# Shaping a minibinder for a Paracoccus polyketide cyclase

The target, a polyketide cyclase from Paracoccus: MSPEARLVRDFWQAMNANDWAGVAERYLAHDFTGLWPQSAEIIDGRDQFVAVNGAFPGQGGWQFEVITLLSEGEQVVSDTRVTQLDLQIVARVITFHRIRNGLIAQQTEFWPDPYPVPEWRSGLLATDPQAARF

The starting design, a minibinder of 71 residues: SSKEAVEELIEKYDKKFRELAEKYKKSKNFVKLVRDLGNKMVEEFYEMAKGMSEEEAEEGYRMLLRAMGLI

Co-folded model of the target and the binder:
């Protein structure tokens, strides 16, 4: 496992403590930027990373499980399941991490939405929630 | 319908979030106030969902999560 991949794995593991300030200090560059293309929002710096994560509902209990992690050079891509047990929230995030000097300098995140089988193809494929788990 | 009720809940809280930001976005407590309001929104949904079928509740919850950007 590359140093870059190990850094990202450790970043997601640290997120499980829900100590956003501690994660930002240990893993993010001082000039960190987060990009959310779906809403065109930008997380400008460590403080905004801490603020936006701290604003999500719940009293802690956000869990992050890396499903797949791939790296090439200074770029890492992670597929992470995100849950909050008390609120029964299940989400998924696909993140492109850019590493610089042993810290995460940029993250571009896509938050896909689960959806029911559309009617136009409802007779074409089987479903298997265990094998194709969201 | 249950969909209309969830849409009304979402609209109600969109207004509350906008008013919260207009009044408190510069407060040191703003982040906590947003989190607290989001918790209230979810709690209100769960109370509403007690009157729904399982299928209606699942669909309504998906609508809520999408509106909150939690996907």
């Amino acid at each position: 496992m590359s140093p870059e991949a190990r850094l990202v794995r450790d970043f997601w593991q640290a997120m499980n403590a829900n100590d956003w300030a501690g994660v930002a200090e240990r893993y993010l560059a001082h000039d960190f930027t987060g990009l959310w293309p779906q809403s065109a929002e930008i997380i400008d710096g460590r403080d905004q990373f801490v603020a936006v994560n701290g604003a999500f509902p719940g009293q802690g209990g956000w869990q992050f499980e890396v499903i797949t992690l791939l790296s090439e050079g200074e770029q890492v891509v992670s597929d992470t399941r995100v849950t909050q047990l008390d609120l029964q929230i299940v989400a998924r995030v696909i993140t492109f991490h850019r590493i610089r000097n042993g810290l995460i300098a940029q993250q571009t995140e896509f938050w896909p939405d689960p959806y029911p089988v559309p009617e136009w193809r409802s007779g074409l494929l089987a479903t298997d929630p265990q094998a194709a788990r969201f | 319908s249950s969909k209309e009720a969830v849409e009304e809940l979402i609209e109600k809280y969109d207004k509350k979030f906008r008013e919260l930001a207009e009044k408190y976005k510069k407060s040191k407590n703003f982040v906590k106030l947003v989190r607290d309001l989001g918790n209230k929104m979810v709690e209100e949904f769960y109370e509403m969902a007690k009157g729904m079928s399982e299928e209606e509740a699942e669909e309504g919850y998906r609508m809520l999560l999408r509106a909150m950007g939690l996907i």

The site has two main patches. In one, a target helix carrying A51, G54 and A55 runs into a loop of F56, P57, G58 and Q59. In the other, D86 and L87 lead into a strand carrying Q88 and I89. A further target loop supplies D113 and P114. The binder meets this surface with its second and third helices and its tail.

Every structure and change in binding described here is a computed prediction, unconfirmed by measurement. Each trial makes one replacement in the running best, which begins as the starting design.

## Helices 2 and 3 against the two patches

Trial 1 is Y61F, in binder helix 3, and there is reason to expect much weaker binding. The tyrosine hydrogen-bonds to the backbone of target L87 and rests against Q88. With phenylalanine, the binder has no reliable placement on the target. Since only the hydroxyl is removed, that hydrogen bond looks like an important anchor.

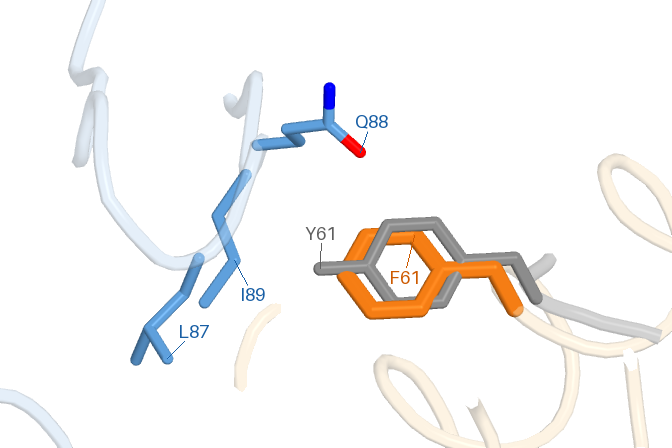
Y61F laid onto the earlier design's pose, with the old side chain gray, the new one orange and target L87, Q88 and I89 blue. Only one of the repeated predictions is pictured each time, with dashes for its possible hydrogen bonds; the text counts only contacts that most of the models share.

Trial 2, V31T in helix 2, yields about the same predicted affinity. Valine sits against target A51, G54 and A55. Threonine, similar in shape, keeps those contacts and adds a hydrogen bond to the backbone of A51. The new bond may only repay the cost of taking a hydroxyl out of water, and valine stays.

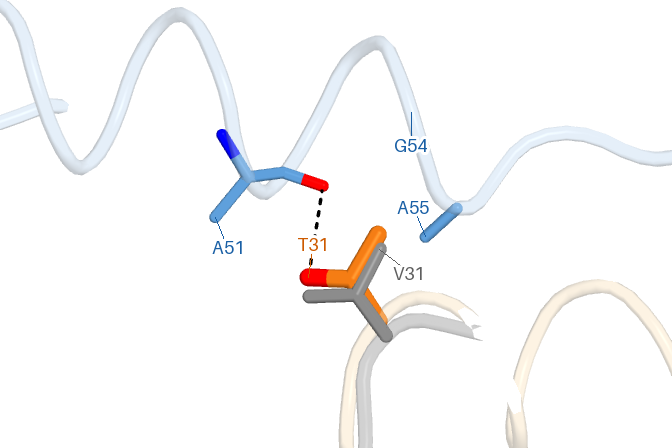
V31T beside target A51, G54 and A55.

Next to the running best, the V34M variant of trial 3 is predicted to bind worse. One turn further along helix 2, valine fits against target A55, whereas methionine only grazes it. A compact, branched side chain seems to suit this spot better than a long, flexible one.

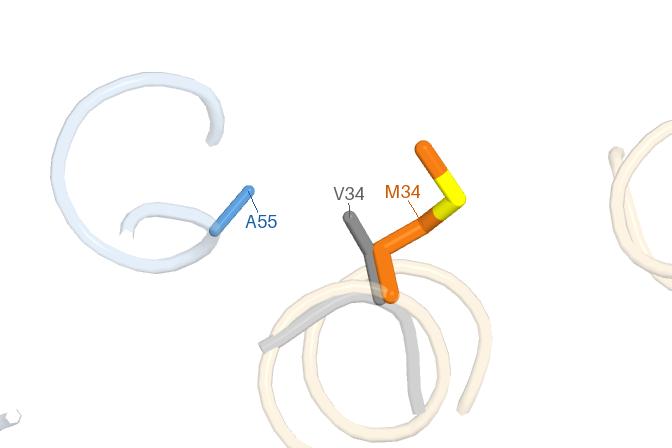
V34M beside target A55.

Trial 4, Y46R near the far end of helix 2, is expected to strengthen binding. Tyrosine lies against target L87 and hydrogen-bonds to its backbone. Arginine bonds to the backbone of target D86 instead, and binder Y61 loses its contact with target Q88. A positive charge near the acidic D86 may help, although no salt bridge is modelled. Y46R is carried forward.

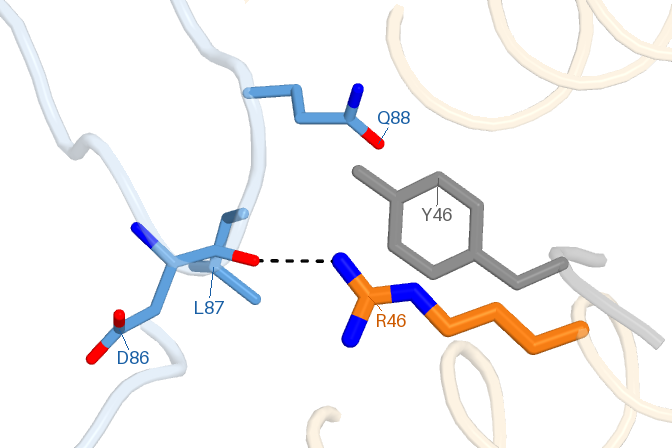
Y46R with target D86, L87 and Q88.

## The binder's tail and first helix

Trial 5, L70N, brings a large loss in predicted affinity. This leucine in the binder's tail nestles against target F56, P57 and I89, bridging the two patches. With asparagine, no convincing complex emerges. A polar amide is probably a poor partner for these nonpolar side chains.

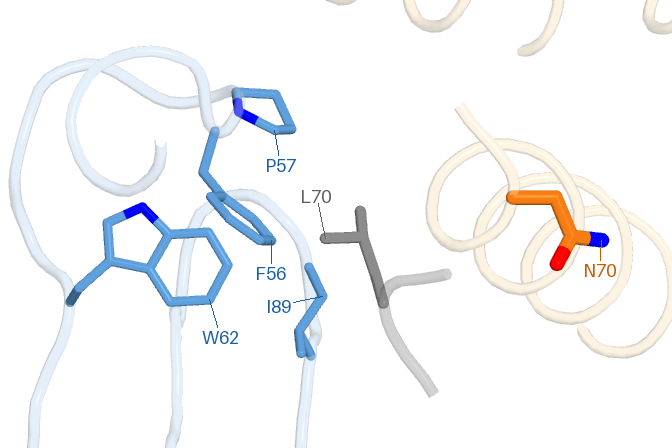
L70N laid onto the earlier design's pose, with target F56, P57, W62 and I89.

The K15R variant of trial 6 is modelled to bind about as well as the running best. Position 15 is in helix 1, and neither residue makes lasting contact with the target. That fits a replacement that preserves charge away from the interface, and lysine stays.

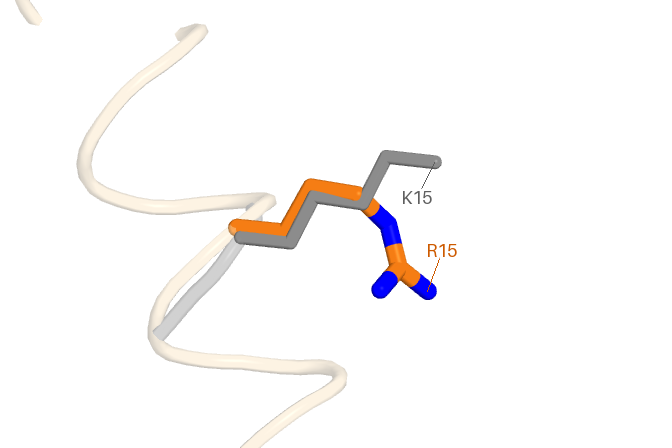
K15R, with no target residue close enough to be drawn.

## Helix 2 between target P57 and L87

Trial 7 is N39Y, and much weaker binding is expected. In the middle of helix 2, asparagine touches target P57 and hydrogen-bonds to the backbone of G58. Tyrosine keeps both interactions and also presses on G58, while binder R35 picks up target Q59 and binder Y61 regains target Q88.

However, binder V42 loses target L87, and binder L70 loses target P57 and I89. The larger ring appears to fit locally at the cost of nonpolar packing elsewhere.

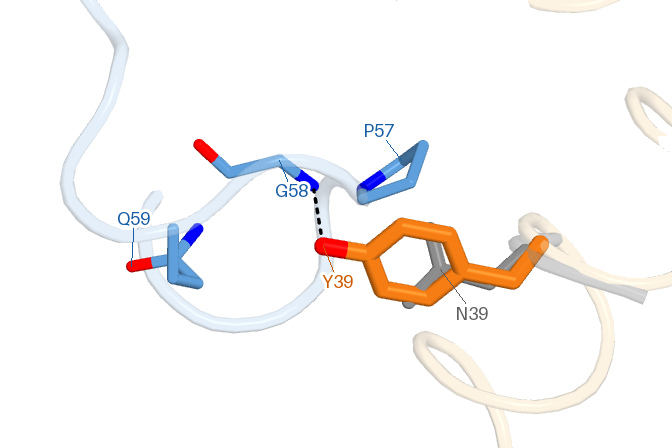
N39Y with target P57, G58 and Q59.

Trial 8, R46E, comes out with lower predicted affinity. Arginine's hydrogen bond to the backbone of target D86 gives way to a glancing contact, and binder L70 loses target I89. Glutamate cannot normally donate a hydrogen bond from its side chain, and its negative charge may be repelled by D86.

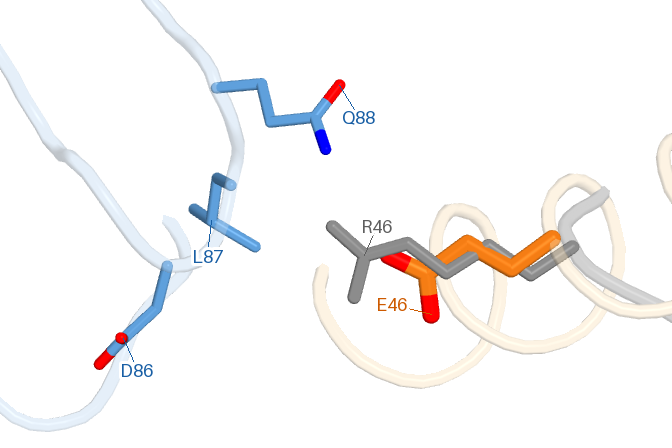
R46E with target D86, L87 and Q88.

Compared with the running best, V42R in trial 9 is predicted to bind far worse. The helix 2 valine leans on target L87, and the arginine variant finds no dependable binding position. A long, charged side chain is probably hard to accommodate against this nonpolar surface.

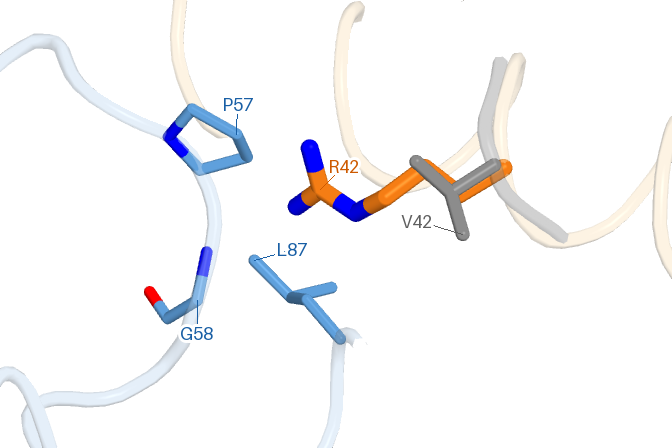
V42R laid onto the earlier design's pose, with target P57, G58 and L87.

## Helix 3 along the target strand

In trial 10, there is reason to expect that Y61H weakens binding. In the running best, tyrosine touches target L87 and bonds to its backbone. Histidine bonds to the backbones of both L87 and Q88 and shifts its packing to Q88. In the binder's tail, I71 gains target P114 while L70 loses target P57.

The setback is milder than with phenylalanine, which fits a need for a hydrogen bond here. The shorter histidine may have to shift the binder to make it.

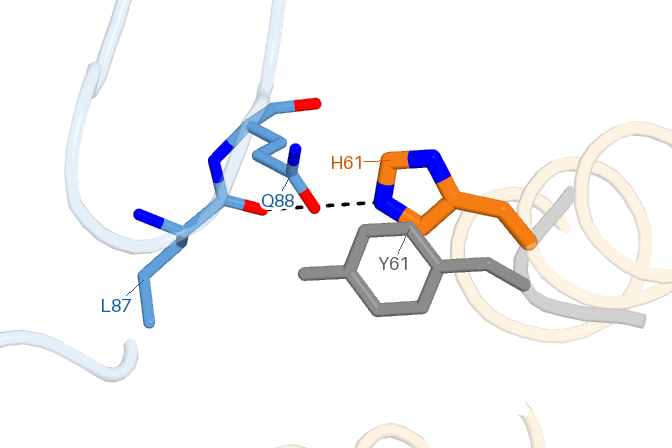
Y61H beside target L87 and Q88.

Trial 11, L65E, shows a steep fall in computed affinity. Leucine reaches from helix 3 to target I89, and with glutamate the binder cannot be placed with confidence. The likely cost is trading a hydrophobic contact for a charge facing a nonpolar side chain.

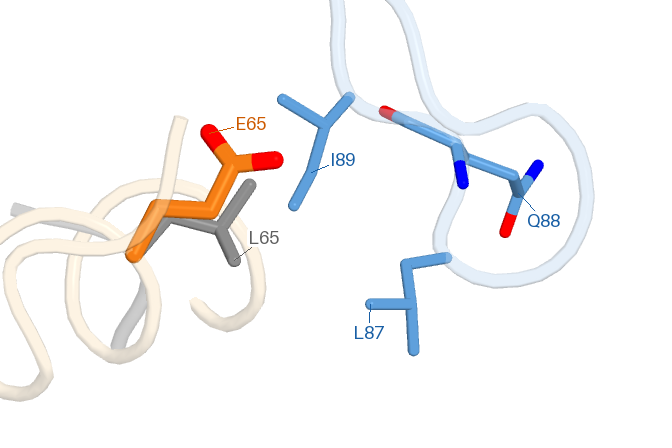
L65E laid onto the earlier design's pose, with target L87, Q88 and I89.

## Around the target's P57 loop

Next to the running best, the N39L variant of trial 12 is predicted to bind worse. Leucine cannot make asparagine's hydrogen bond to target G58 and only brushes P57. Binder R35 gains target Q59, but binder V42 and L70 lose target L87 and P57, respectively. Together with N39Y, this suggests that the position needs both modest size and a polar tip.

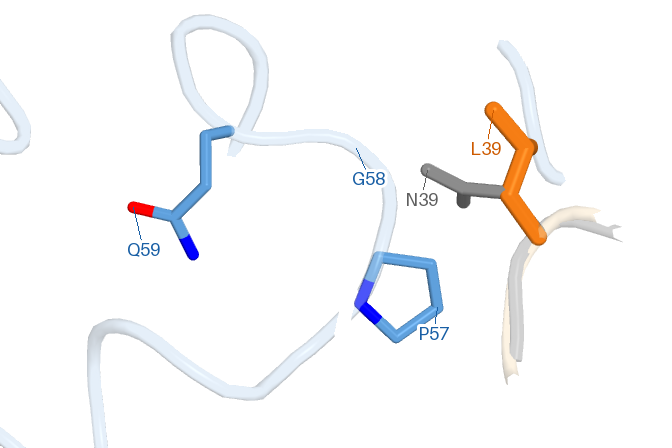
N39L with target P57, G58 and Q59.

Trial 13, R35V in helix 2, is expected to weaken binding greatly. Arginine hydrogen-bonds to the backbone of target G54 and lies along A55, whereas the valine variant has no trustworthy bound arrangement. Backbone carbonyls at the end of a helix are often free to accept hydrogen bonds, and valine probably suffers because its side chain has no donor to offer.

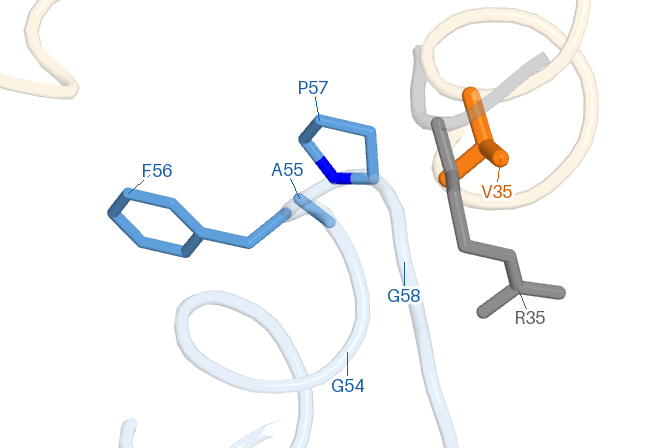
R35V with target G54, A55, F56, P57 and G58.

Trial 14, L70E, gives a large predicted loss in affinity. Leucine's packing against target F56, P57 and I89 is replaced by an uncertain complex. A neutral amide and an acid now fare alike in the tail, which points to the missing hydrophobic side chain as the shared cause.

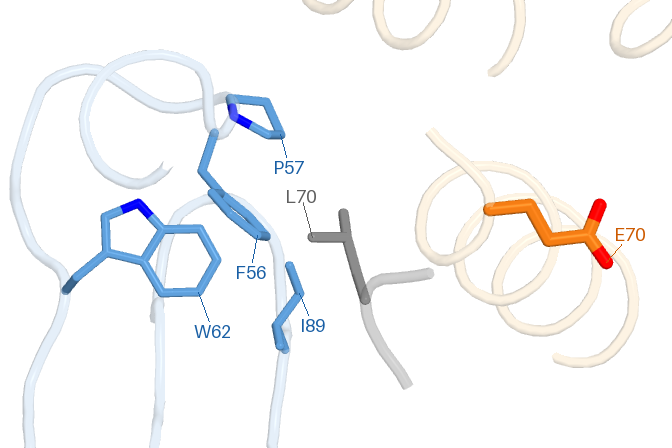
L70E laid onto the earlier design's pose, with target F56, P57, W62 and I89.

Set against the running best, G38W in trial 15 is modelled to bind far worse. This helix 2 glycine hardly reaches target P57. Tryptophan does pack against it, but binder N39 loses both its P57 contact and its hydrogen bond to target G58, and binder R35 loses target A55. The bulky ring seems to wedge its neighbours away from their partners.

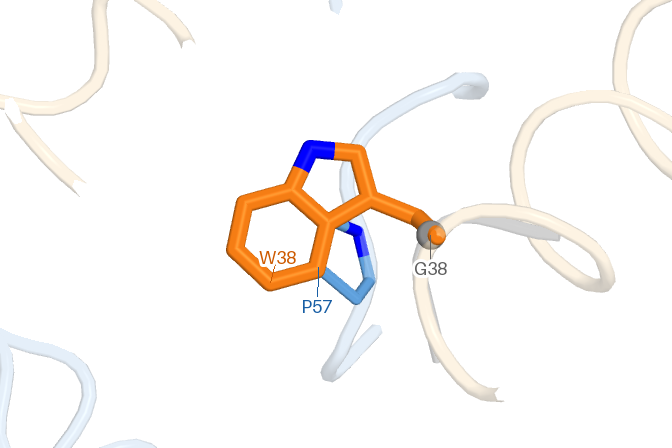
G38W beside target P57.

In trial 16, there is reason to expect that V42I makes binding stronger. Valine touches target L87, while isoleucine, one carbon larger, reaches both L87 and P57. Unlike arginine, it stays compact and nonpolar, and it probably fills a small gap between the patches. V42I joins Y46R in the running best.

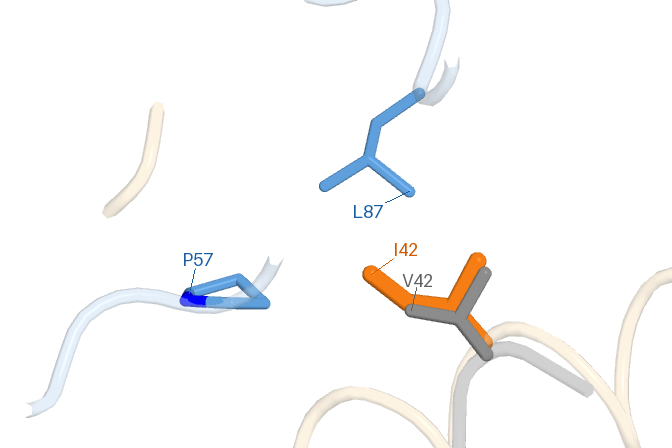
V42I with target P57 and L87.

## The edges of the interface

Trial 17, R46Y, leaves predicted affinity about level. Restoring tyrosine exchanges the backbone hydrogen bond at target D86 for one at L87. With binder I42 present, arginine's earlier advantage is no longer evident, and the contacts do not explain why. Either donor appears to serve, and arginine stays.

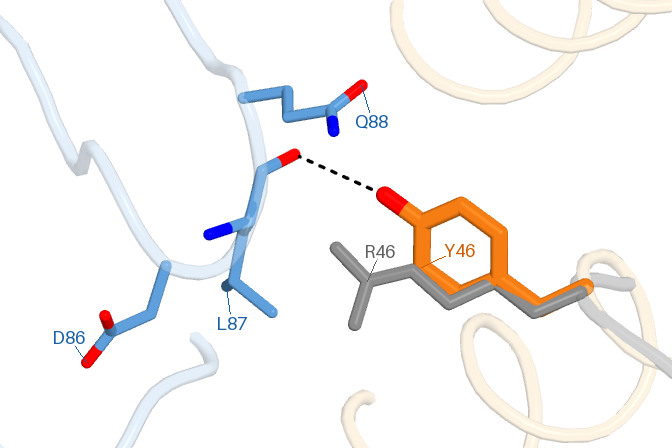
R46Y with target D86, L87 and Q88.

The R66L variant of trial 18 is predicted to bind about as well as the running best. This helix 3 arginine forms a salt bridge with target D113 in the starting design, but now bonds to the backbone of P114. Leucine rests against D113 instead. Those polar contacts seem to add little, perhaps because water competes for them, and the replacement is not kept.

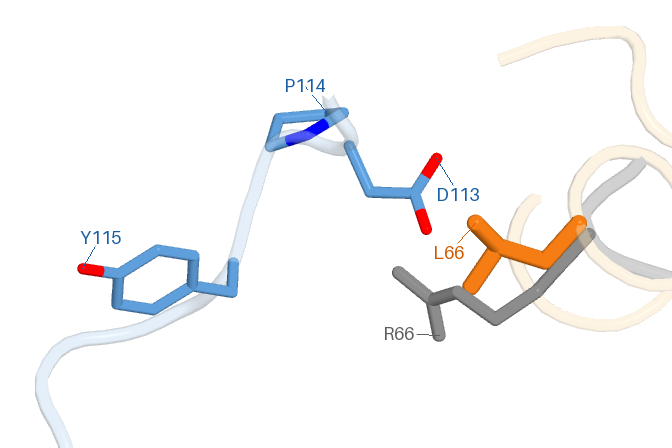
R66L with target D113, P114 and Y115.

Trial 19 is V31P, and stronger binding is expected. Valine touches target A51, G54 and A55, while proline keeps only A51 and A55, so the contacts alone do not explain the gain. Position 31 lies near the start of helix 2, where proline is often well tolerated, and its rigid ring may steady the backbone. V31P is carried forward.

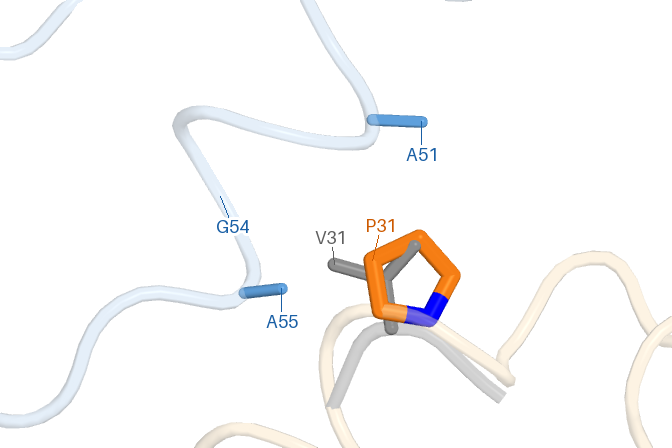
V31P beside target A51, G54 and A55.

## The whole interface

The best design overall combines V31P, V42I and Y46R. It has a confidently modelled interface and is predicted to bind far better than the starting design.

Its sequence: SSKEAVEELIEKYDKKFRELAEKYKKSKNFPKLVRDLGNKMIEEFREMAKGMSEEEAEEGYRMLLRAMGLI

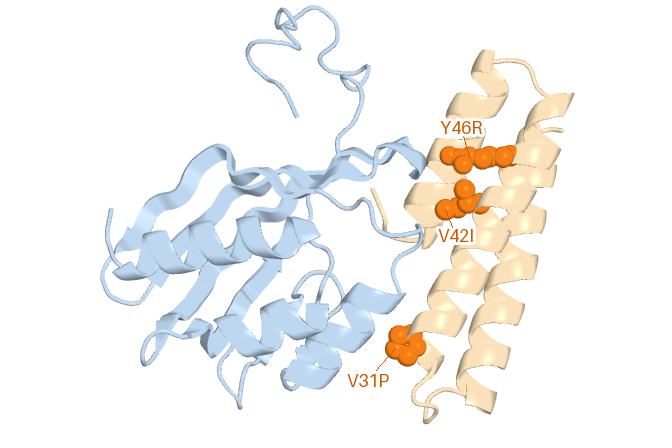
The whole final complex, with the target pale blue, the binder pale orange and the side chains of V31P, V42I and Y46R as orange spheres.

The predictions favor a binder that covers target F56, P57, L87 and I89 with medium-sized nonpolar side chains: isoleucine at binder position 42 and leucines at 65 and 70. Against target A51 and A55, they favor compact residues, with proline at binder position 31 and valine at 34.

Around that packing, the favored hydrogen bonds go to the target's backbone: binder R35 to G54, binder N39 to G58 and binder Y61 to L87. Binder position 46 also appears to prefer a donor, with arginine and tyrosine comparable once I42 is in place. Positions 15 and 66 tolerate the replacements tried there.

On the binder, the predictions argue against charge at 42, 65 and 70, a polar amide at 70, an acid at 46, a long side chain at 34 and large rings at 38 and 39. They favor extra bulk only where it leaves the neighbouring packing and backbone hydrogen bonds intact.